Questions on a nuclease surface and the antibody that covers it

The surface in question belongs to a nuclease. It is built mostly from helix, with neighboring loops and the chain's tail, and an antibody Fv lies across it, its heavy chain variable domain called VH and its light chain variable domain VL. Every structure and every binding outcome below is computed, not measured.

Target, nuclease: MTEAKYQSELIKKLRLLFPDCVILKNDPGYLQGVPDLVIFNGDRYAFLEVKASETSPTRPNQVYYVELFNKMSFADFIHPSNEEEVLSALRRALCGI

Starting design, VH then VL: VH: EVQLVESGGGLVQPGGSLRLSCAASGFDLSSYDMHWVRQAPGKGLEWVASILPSRGVISYADSVKGRFTISADTSKNTAYLQMNSLRAEDTAVYYCARTDFLTIAYWGQGTLVTVSS VL: DIQMTQSPSSLSASVGDRVTITCRASQSVGYFLAWYQQKPGKAPKLLIYSAIVRQSGVPSRFSGSRSGTDFTLTISSLQPEDFATYYCQQGLSDPLTFGQGTKVEIK

In silico complex, binder last:
Amino acid sequence: MTEAKYQSELIKKLRLLFPDCVILKNDPGYLQGVPDLVIFNGDRYAFLEVKASETSPTRPNQVYYVELFNKMSFADFIHPSNEEEVLSALRRALCGI
Amino acid sequence: EVQLVESGGGLVQPGGSLRLSCAASGFDLSSYDMHWVRQAPGKGLEWVASILPSRGVISYADSVKGRFTISADTSKNTAYLQMNSLRAEDTAVYYCARTDFLTIAYWGQGTLVTVSS
Amino acid sequence: DIQMTQSPSSLSASVGDRVTITCRASQSVGYFLAWYQQKPGKAPKLLIYSAIVRQSGVPSRFSGSRSGTDFTLTISSLQPEDFATYYCQQGLSDPLTFGQGTKVEIK
Repeated sequence: MTEAKYQSELIKKLRLLFPDCVILKNDPGYLQGVPDLVIFNGDRYAFLEVKASETSPTRPNQVYYVELFNKMSFADFIHPSNEEEVLSALRRALCGI
Repeated sequence: EVQLVESGGGLVQPGGSLRLSCAASGFDLSSYDMHWVRQAPGKGLEWVASILPSRGVISYADSVKGRFTISADTSKNTAYLQMNSLRAEDTAVYYCARTDFLTIAYWGQGTLVTVSS
Repeated sequence: DIQMTQSPSSLSASVGDRVTITCRASQSVGYFLAWYQQKPGKAPKLLIYSAIVRQSGVPSRFSGSRSGTDFTLTISSLQPEDFATYYCQQGLSDPLTFGQGTKVEIK
């Protein structure tokens, strides 16, 4: 599955879990390496960097921004093999647990 | 095929201790929320505890906090519930369960714990 | 803590009847609501997740719906194998909580 196809399927799952959420796809043009997705659920937010697989390469500035945003709220890399774990943590962040 | 097998139930006196095990197969236990849910004889379902082993996230029901400890050994693909200071009201069938899409979806067959003098 | 108030506590119905079980959350749980079926001596079985989505392998006569904090499980045409106790469960926040159950008896 391509990364773009996986991202599209993931967005569908996020909308099912969080029907009132707002999902933004970040354009890399200004700040290179920011996470692909920002998810807002009420007054809470989180970031996801989408990868096609566990072995997909990460860039140093992607790691930097995931670490930075994880200090503010929740941020992580997400791929098919860790999806359930990441969604579990995301629910806690977006729903105030 | 996802399978969960509980063991370790039995008869124990009030104030005693018991350790339940949940052997998982067909998936990597470290990557999923694992739950213990109990059901007293003739009563409804009560959530007891959860663990997400990969992130070290643990939660307990108020009725068991300070007495029960949930843990996981990912090398054995097994979750545990250490139950201390047991009371008569802890008598129940204890189910181990795993989530799918953030919902408890897979259940073991349960193990009976009886706390009686 | 989020309380789940389920009604009725029991009901008796004939094969072919439409059966409705309701569950009310004490505060918003969004769509983090599941329905389980439990037969005597067995573990619970997931029927509906995300309030409205039928689990794979569950007959189409089972459906779920949501209106705010009120949730409904409907069995459109009751079958003899549907004799069981049904539970709702909120999955939004710890402690996870179940309704008290609805026992469905077949006449």

Residues are numbered sequentially along each chain, not by an antibody scheme. The covered patch mixes two characters. Target residues L16, L17, F18, P19 and L87 offer hydrophobic surface, while K13, D20, D76, E84, E85, R91 and R92 supply charge. In the starting model, VH reaches the acidic and basic helix residues and much of the hydrophobic part, and VL covers the F18 loop and the tail around C95 and I97. Each candidate below is compared with the current lead, which at first is the starting design.

1. For the candidate with VH S to A at position 54 (CDR-H2), VH D to K at position 100 (CDR-H3) and VL F to L at position 32 (CDR-L1), indicate the direction of any change in binding to the target.
Prediction: Upward; binding plainly improves, and this candidate becomes the current lead. VH S54 had a hydrogen bond to target E85, which A54 gives up. VH D100 sat near E84, also acidic, and K100 only grazes it. VL F32 touched L17, F18 and R91, whereas L32 keeps only L17. Relief of the like charge beside E84 may help, though the three replacements are not separated.

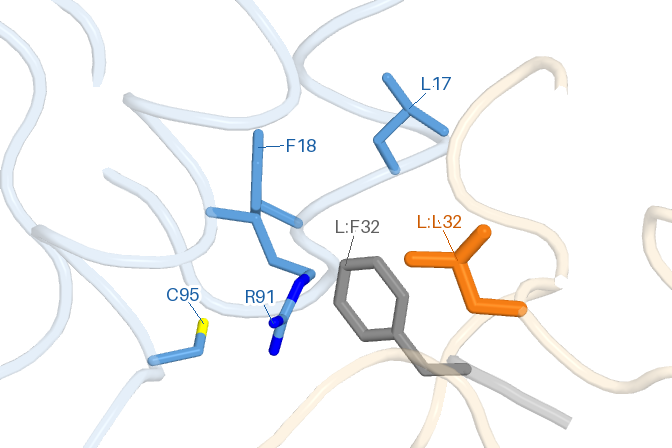
VL F to L at position 32, with the old side chain gray, the new one orange and target residues L17, F18, R91 and C95 blue. In every panel, a dashed line is a polar contact in that particular model; only those that persist from model to model count as bonds in the text.

2. Should I expect VH I to Y at position 51 (CDR-H2), VH R to K at position 55 (CDR-H2) and VL S to G at position 93 (CDR-L3) to leave binding to the target intact, or change it?
Prediction: Change it, much for the worse; the current lead stays. VH R55 held salt bridges with target D76 and E85 and lay against F74 and A89; K55 keeps only F74. VL S93 loses its side-chain hydrogen bond to the backbone of C95. VH I51 had little contact, and Y51 has none that lasts. The pose also shifts. Losing the salt bridges probably hurts, even though lysine is still positive.

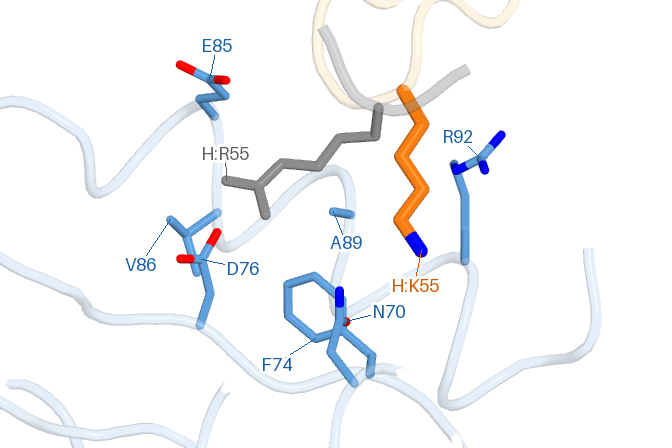
VH R to K at position 55, with target residues N70, F74, D76, E85, V86, A89 and R92.

3. Explain how VH L to M at position 52 (CDR-H2) with VL Y to W at position 31 (CDR-L1) changes binding to the target.
Prediction: It erodes binding severely, and the current lead stays. Yet VH M52 keeps L52's contacts with target S88 and A89 and adds R92, and VL W31 still rests on L16 as Y31 did. Elsewhere, hydrogen bonds from VH V57 and S59 to R92 and from VL D94 to C95 disappear. The contacts do not clearly explain so large a fall.

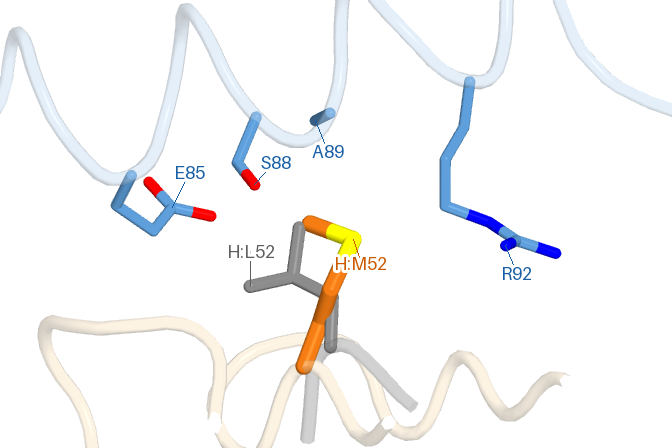
VH L to M at position 52, with target residues E85, S88, A89 and R92.

4. For the candidate with VH S to V at position 31 (CDR-H1), VH R to N at position 55 (CDR-H2) and VL G to I at position 30 (CDR-L1), indicate the direction of any change in binding to the target.
Prediction: Downward; binding deteriorates greatly, and the current lead stays. The model finds no dependable placement, so the new contacts cannot be read. Before, VH S31 grazed target E85, VL G30 grazed L16 and P19, and VH R55 bridged D76 and E85. Asparagine carries no charge to replace those bridges, a likely part of the loss.

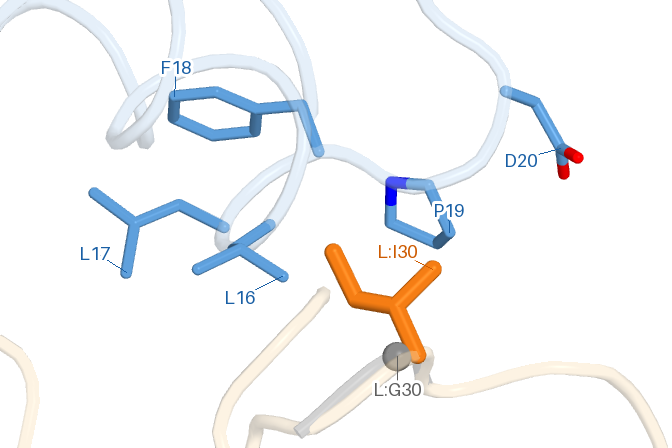
VL G to I at position 30, the variant laid onto the earlier design's pose, with target residues L16, L17, F18, P19 and D20.

5. Should I expect VH S to R at position 31 (CDR-H1), VL G to N at position 91 (CDR-L3) and VL S to I at position 93 (CDR-L3) to leave binding to the target intact, or change it?
Prediction: Leave it about intact; the current lead stays. VH R31 gains a salt bridge with target E54, where S31 had only grazed E85. VL N91 meets R91 as lightly as G91 did. VL I93 trades the hydrogen bond to C95's backbone for hydrophobic contact with C95. VH V57 and S59 lose their hydrogen bonds to R92, which may offset the new bridge.

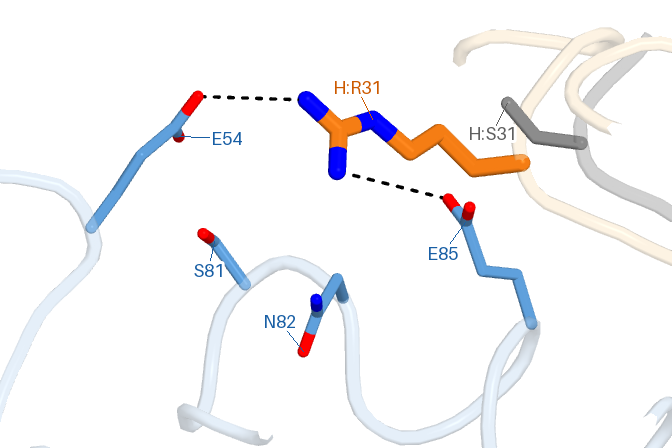
VH S to R at position 31, with target residues E54, S81, N82 and E85.

6. Explain how VL G to V at position 91 with VL S to D at position 93, both in CDR-L3, changes binding to the target.
Prediction: It leaves binding about as is, and the current lead stays. VL V91 still only grazes target R91. VL D93 loses S93's hydrogen bond to the backbone of C95 and makes just light contact with R91, C95, G96 and I97. VH D33 gains a hydrogen bond to S88, while VH V57 and S59 again lose theirs to R92. Small gains and losses may simply cancel.

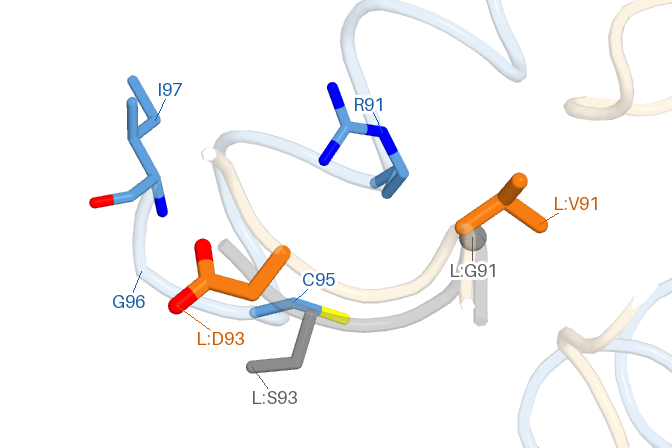
VL S to D at position 93 and VL G to V at position 91, with target residues R91, C95, G96 and I97.

7. For the candidate with VH F to I at position 101 (CDR-H3) and VL L to R at position 92 (CDR-L3), indicate the direction of any change in binding to the target.
Prediction: No clear directional change; the current lead stays. VH I101 keeps the backbone hydrogen bond to target E84 that F101 made, and adds contact with L17. VL R92 keeps its own backbone hydrogen bond to R91 and its contact with C95, but leaves F18 and P19. The hydrophobic contact gained at one position may balance that lost at the other.

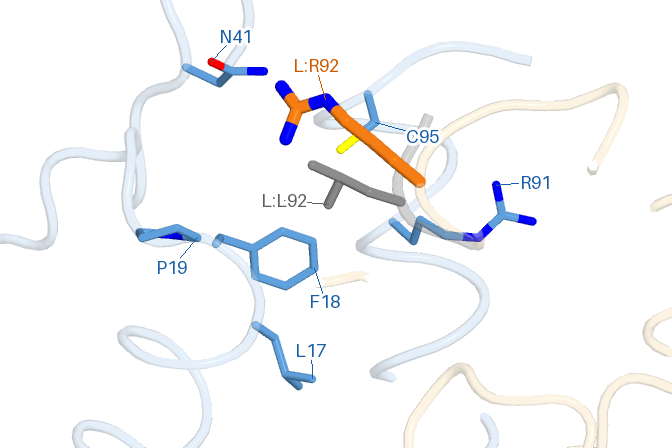
VL L to R at position 92, with target residues L17, F18, P19, N41, R91 and C95.

8. Should I expect VH T to E at position 99 (CDR-H3), VH F to L at position 101 (CDR-H3) and VL Y to A at position 31 (CDR-L1) to leave binding to the target intact, or change it?
Prediction: Change it, plainly for the better; this candidate becomes the current lead. VH E99 forms a hydrogen bond to target S88, which T99 only grazed. VH L101 keeps the backbone hydrogen bond to E84 and adds contact with K13. VL A31 moves from L16 to P19. The new polar partner for S88 may contribute, but no single replacement can be credited.

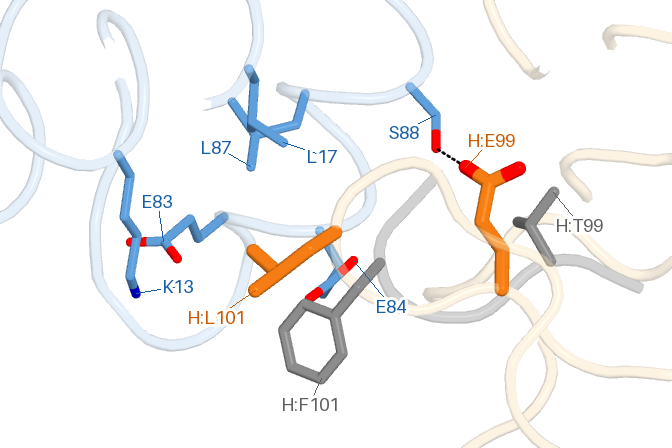
VH F to L at position 101 and VH T to E at position 99, with target residues K13, L17, E83, E84, L87 and S88.

9. Explain how VH D to L at position 33 (CDR-H1), VH L to K at position 101 (CDR-H3) and VL L to D at position 32 (CDR-L1) together change binding to the target.
Prediction: They erode binding severely, and the current lead stays. No reliable pose emerges. The lead had VH D33 bonded to target S88 and bridged to R92, VH L101 against K13, and VL L32 against L17. The replacements remove a negative charge near R92, bring a positive one toward K13 and set an acid by hydrophobic L17; any of these could be costly.

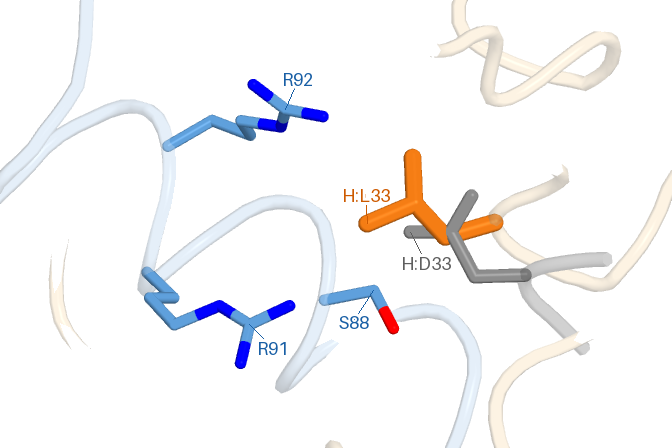
VH D to L at position 33, with target residues S88, R91 and R92.

10. For the candidate with VH L to M at position 52 (CDR-H2), VH R to S at position 55 (CDR-H2) and VL G to D at position 30 (CDR-L1), indicate the direction of any change in binding to the target.
Prediction: Downward; binding deteriorates greatly, and the current lead stays. Again the model settles on no trustworthy arrangement. Previously VH L52 lay against target E85, VH R55 bridged D76 and E85, and VL G30 grazed D20. Serine has no charge with which to keep the bridges, a probable contributor among three replacements.

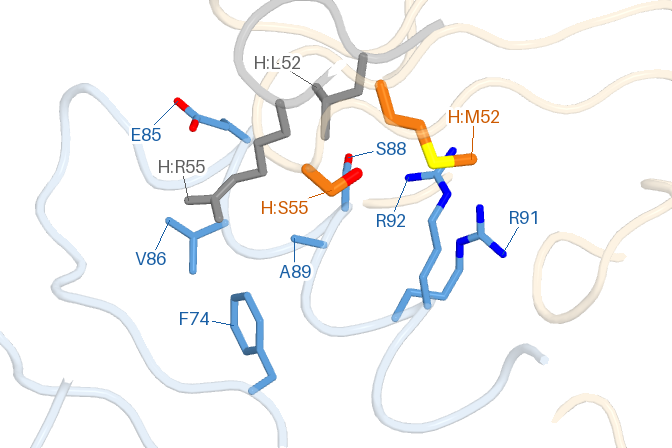
VH R to S at position 55 and VH L to M at position 52, the variant laid onto the earlier design's pose, with target residues F74, E85, V86, S88, A89, R91 and R92.

11. Should I expect VH S to P at position 31 (CDR-H1), VH D to E at position 33 (CDR-H1) and VH L to S at position 52 (CDR-H2) to leave binding to the target intact, or change it?
Prediction: Leave it about intact; the current lead stays. VH P31 gains a hydrogen bond between its backbone and that of target E85. VH E33 keeps the hydrogen bond to S88 and the bridge to R92, and adds one to R91. VH S52 loses L52's contact with E85. Glutamate preserves the negative charge, which may help offset that loss.

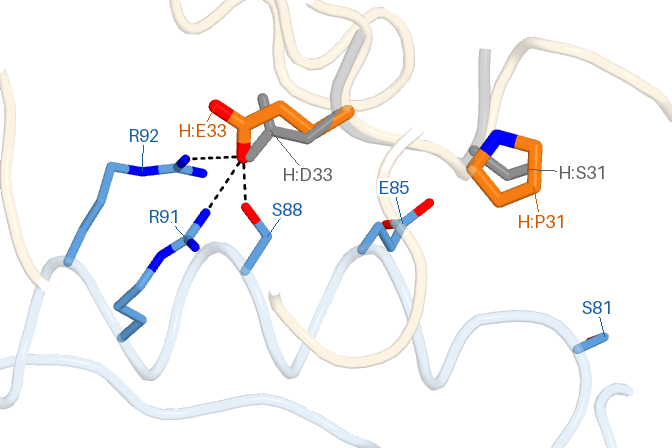
VH D to E at position 33 and VH S to P at position 31, with target residues S81, E85, S88, R91 and R92.

12. Explain how VL G to K at position 30 (CDR-L1), VL L to E at position 92 and VL S to T at position 93 (both CDR-L3) together change binding to the target.
Prediction: They plainly erode binding, and the current lead stays. VL K30 reaches target N41, and VL T93 rests on G96. VL E92 still touches C95, but its backbone hydrogen bond moves from R91 to G96. VH D33 and E99 gain salt bridges with R91, yet E99 loses S88 and VL L32 loses L17. Lost hydrophobic contact may outweigh the added charge pairing.

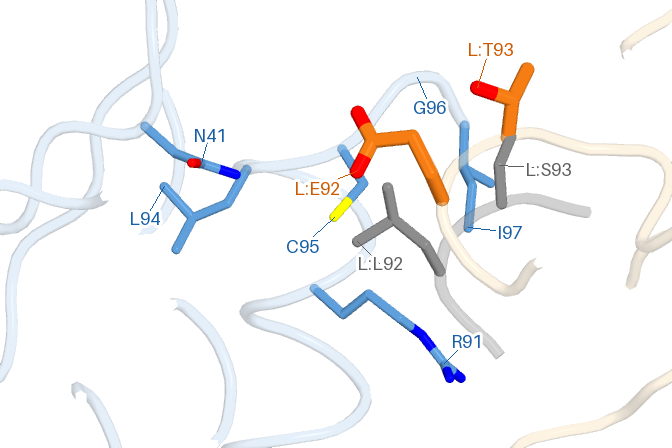
VL L to E at position 92 and VL S to T at position 93, with target residues N41, R91, L94, C95, G96 and I97.

13. For the candidate with VH L to I at position 101 (CDR-H3), VL A to K at position 31 and VL L to Y at position 32 (both CDR-L1), indicate the direction of any change in binding to the target.
Prediction: Downward; binding deteriorates greatly, and the current lead stays. The binder adopts a different pose. VH I101 leaves target K13 and E84 for S73. VL K31 leaves P19 to bridge D76 and bond to the backbone of A75, and VL Y32 leaves L17 for F74, A89 and D76. These new contacts apparently do not repay the loss of the old arrangement.

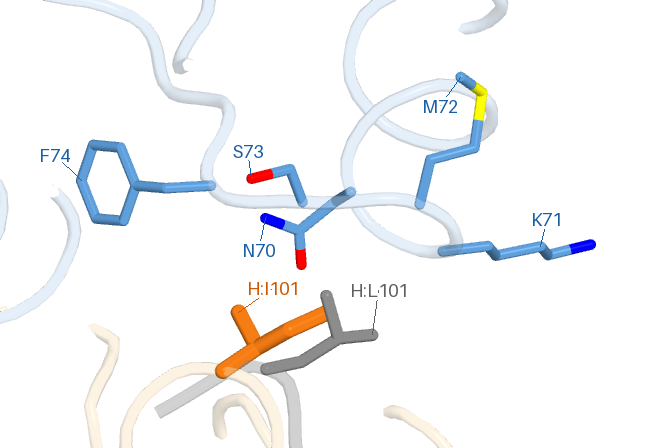
VH L to I at position 101, the old binder laid onto the new pose, with target residues N70, K71, M72, S73 and F74.

14. Should I expect VH D to Q at position 33 (CDR-H1) with VH L to S at position 102 (CDR-H3) to leave binding to the target intact, or change it?
Prediction: Change it, much for the worse; the current lead stays. VH Q33 keeps a hydrogen bond to target R92 but loses the salt bridge there and the bond to S88. VH L102 covered L17, F18, L87 and R91; S102 has only a hydrogen bond to R91. Small, polar serine is a poor substitute on hydrophobic ground, though the pair is not separated.

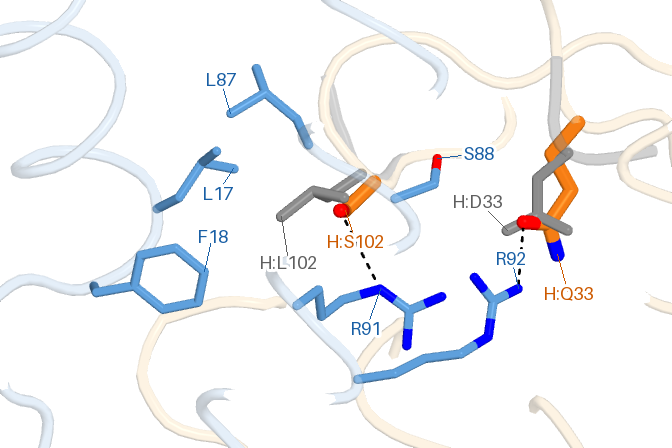
VH L to S at position 102 and VH D to Q at position 33, with target residues L17, F18, L87, S88, R91 and R92.

15. Explain how VL G to S at position 91 with VL L to A at position 92, both in CDR-L3, changes binding to the target.
Prediction: It plainly boosts binding, and this candidate becomes the current lead. VL S91 grazes target R91 much as G91 did. VL A92 keeps the backbone hydrogen bond to R91 but drops L92's contact with C95, and VL S50 also leaves L16. Contacts are lost and none gained, so they do not explain the improvement.

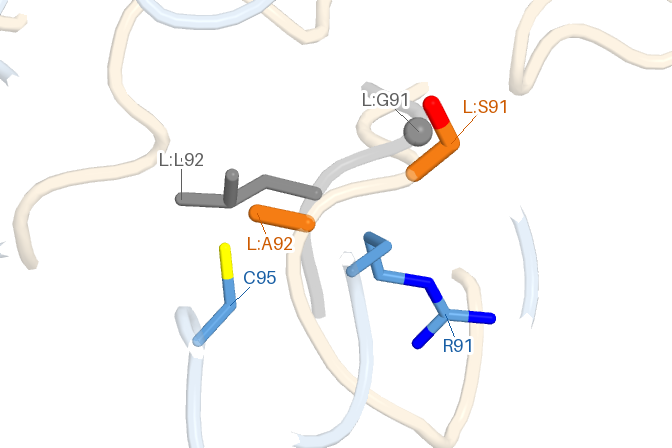
VL L to A at position 92 and VL G to S at position 91, with target residues R91 and C95.

The last current lead is the best design overall, with predicted binding far better than the start.

Final design, VH then VL: VH: EVQLVESGGGLVQPGGSLRLSCAASGFDLSSYDMHWVRQAPGKGLEWVASILPARGVISYADSVKGRFTISADTSKNTAYLQMNSLRAEDTAVYYCAREKLLTIAYWGQGTLVTVSS VL: DIQMTQSPSSLSASVGDRVTITCRASQSVGALLAWYQQKPGKAPKLLIYSAIVRQSGVPSRFSGSRSGTDFTLTISSLQPEDFATYYCQQSASDPLTFGQGTKVEIK

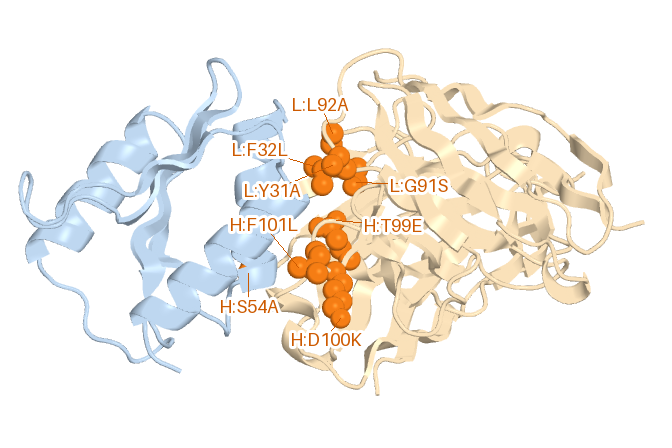
The whole final complex, target pale blue and binder pale orange, with the side chains that differ from the start as orange spheres.

What this target wants from a binder

The predictions favor an acid at VH 33, facing target S88 and R92: aspartate and glutamate both hold up, while leucine and glutamine appear only in candidates that fall. They favor arginine at VH 55, bridging D76 and E85; lysine, asparagine and serine all accompany large losses. At VH 102, leucine suits the hydrophobic ground of L17, F18 and L87, and serine arrives with a large loss. Because these replacements came in groups, each lesson is a strong hint, not proof.

Other positions are more forgiving. VH 101 accepts phenylalanine, isoleucine or leucine while its backbone bonds to E84, but lysine near K13 looks unwise. Glutamate at VH 99 and lysine at VH 100 both belong to improved candidates. VH 52 is unclear: methionine falls twice, yet serine is tolerated.

On VL, leucine at 32 suits L17, whereas aspartate and tyrosine accompany falls. Alanine serves at 31 and 92, the latter through its backbone bond to R91. Position 91 tolerates several side chains, and glycine at 30 is the cautious choice, since every replacement there comes with a loss. Above all, the predictions advise against giving up the charge pairs with D76, E85 and R92, or placing polar groups on the hydrophobic patch.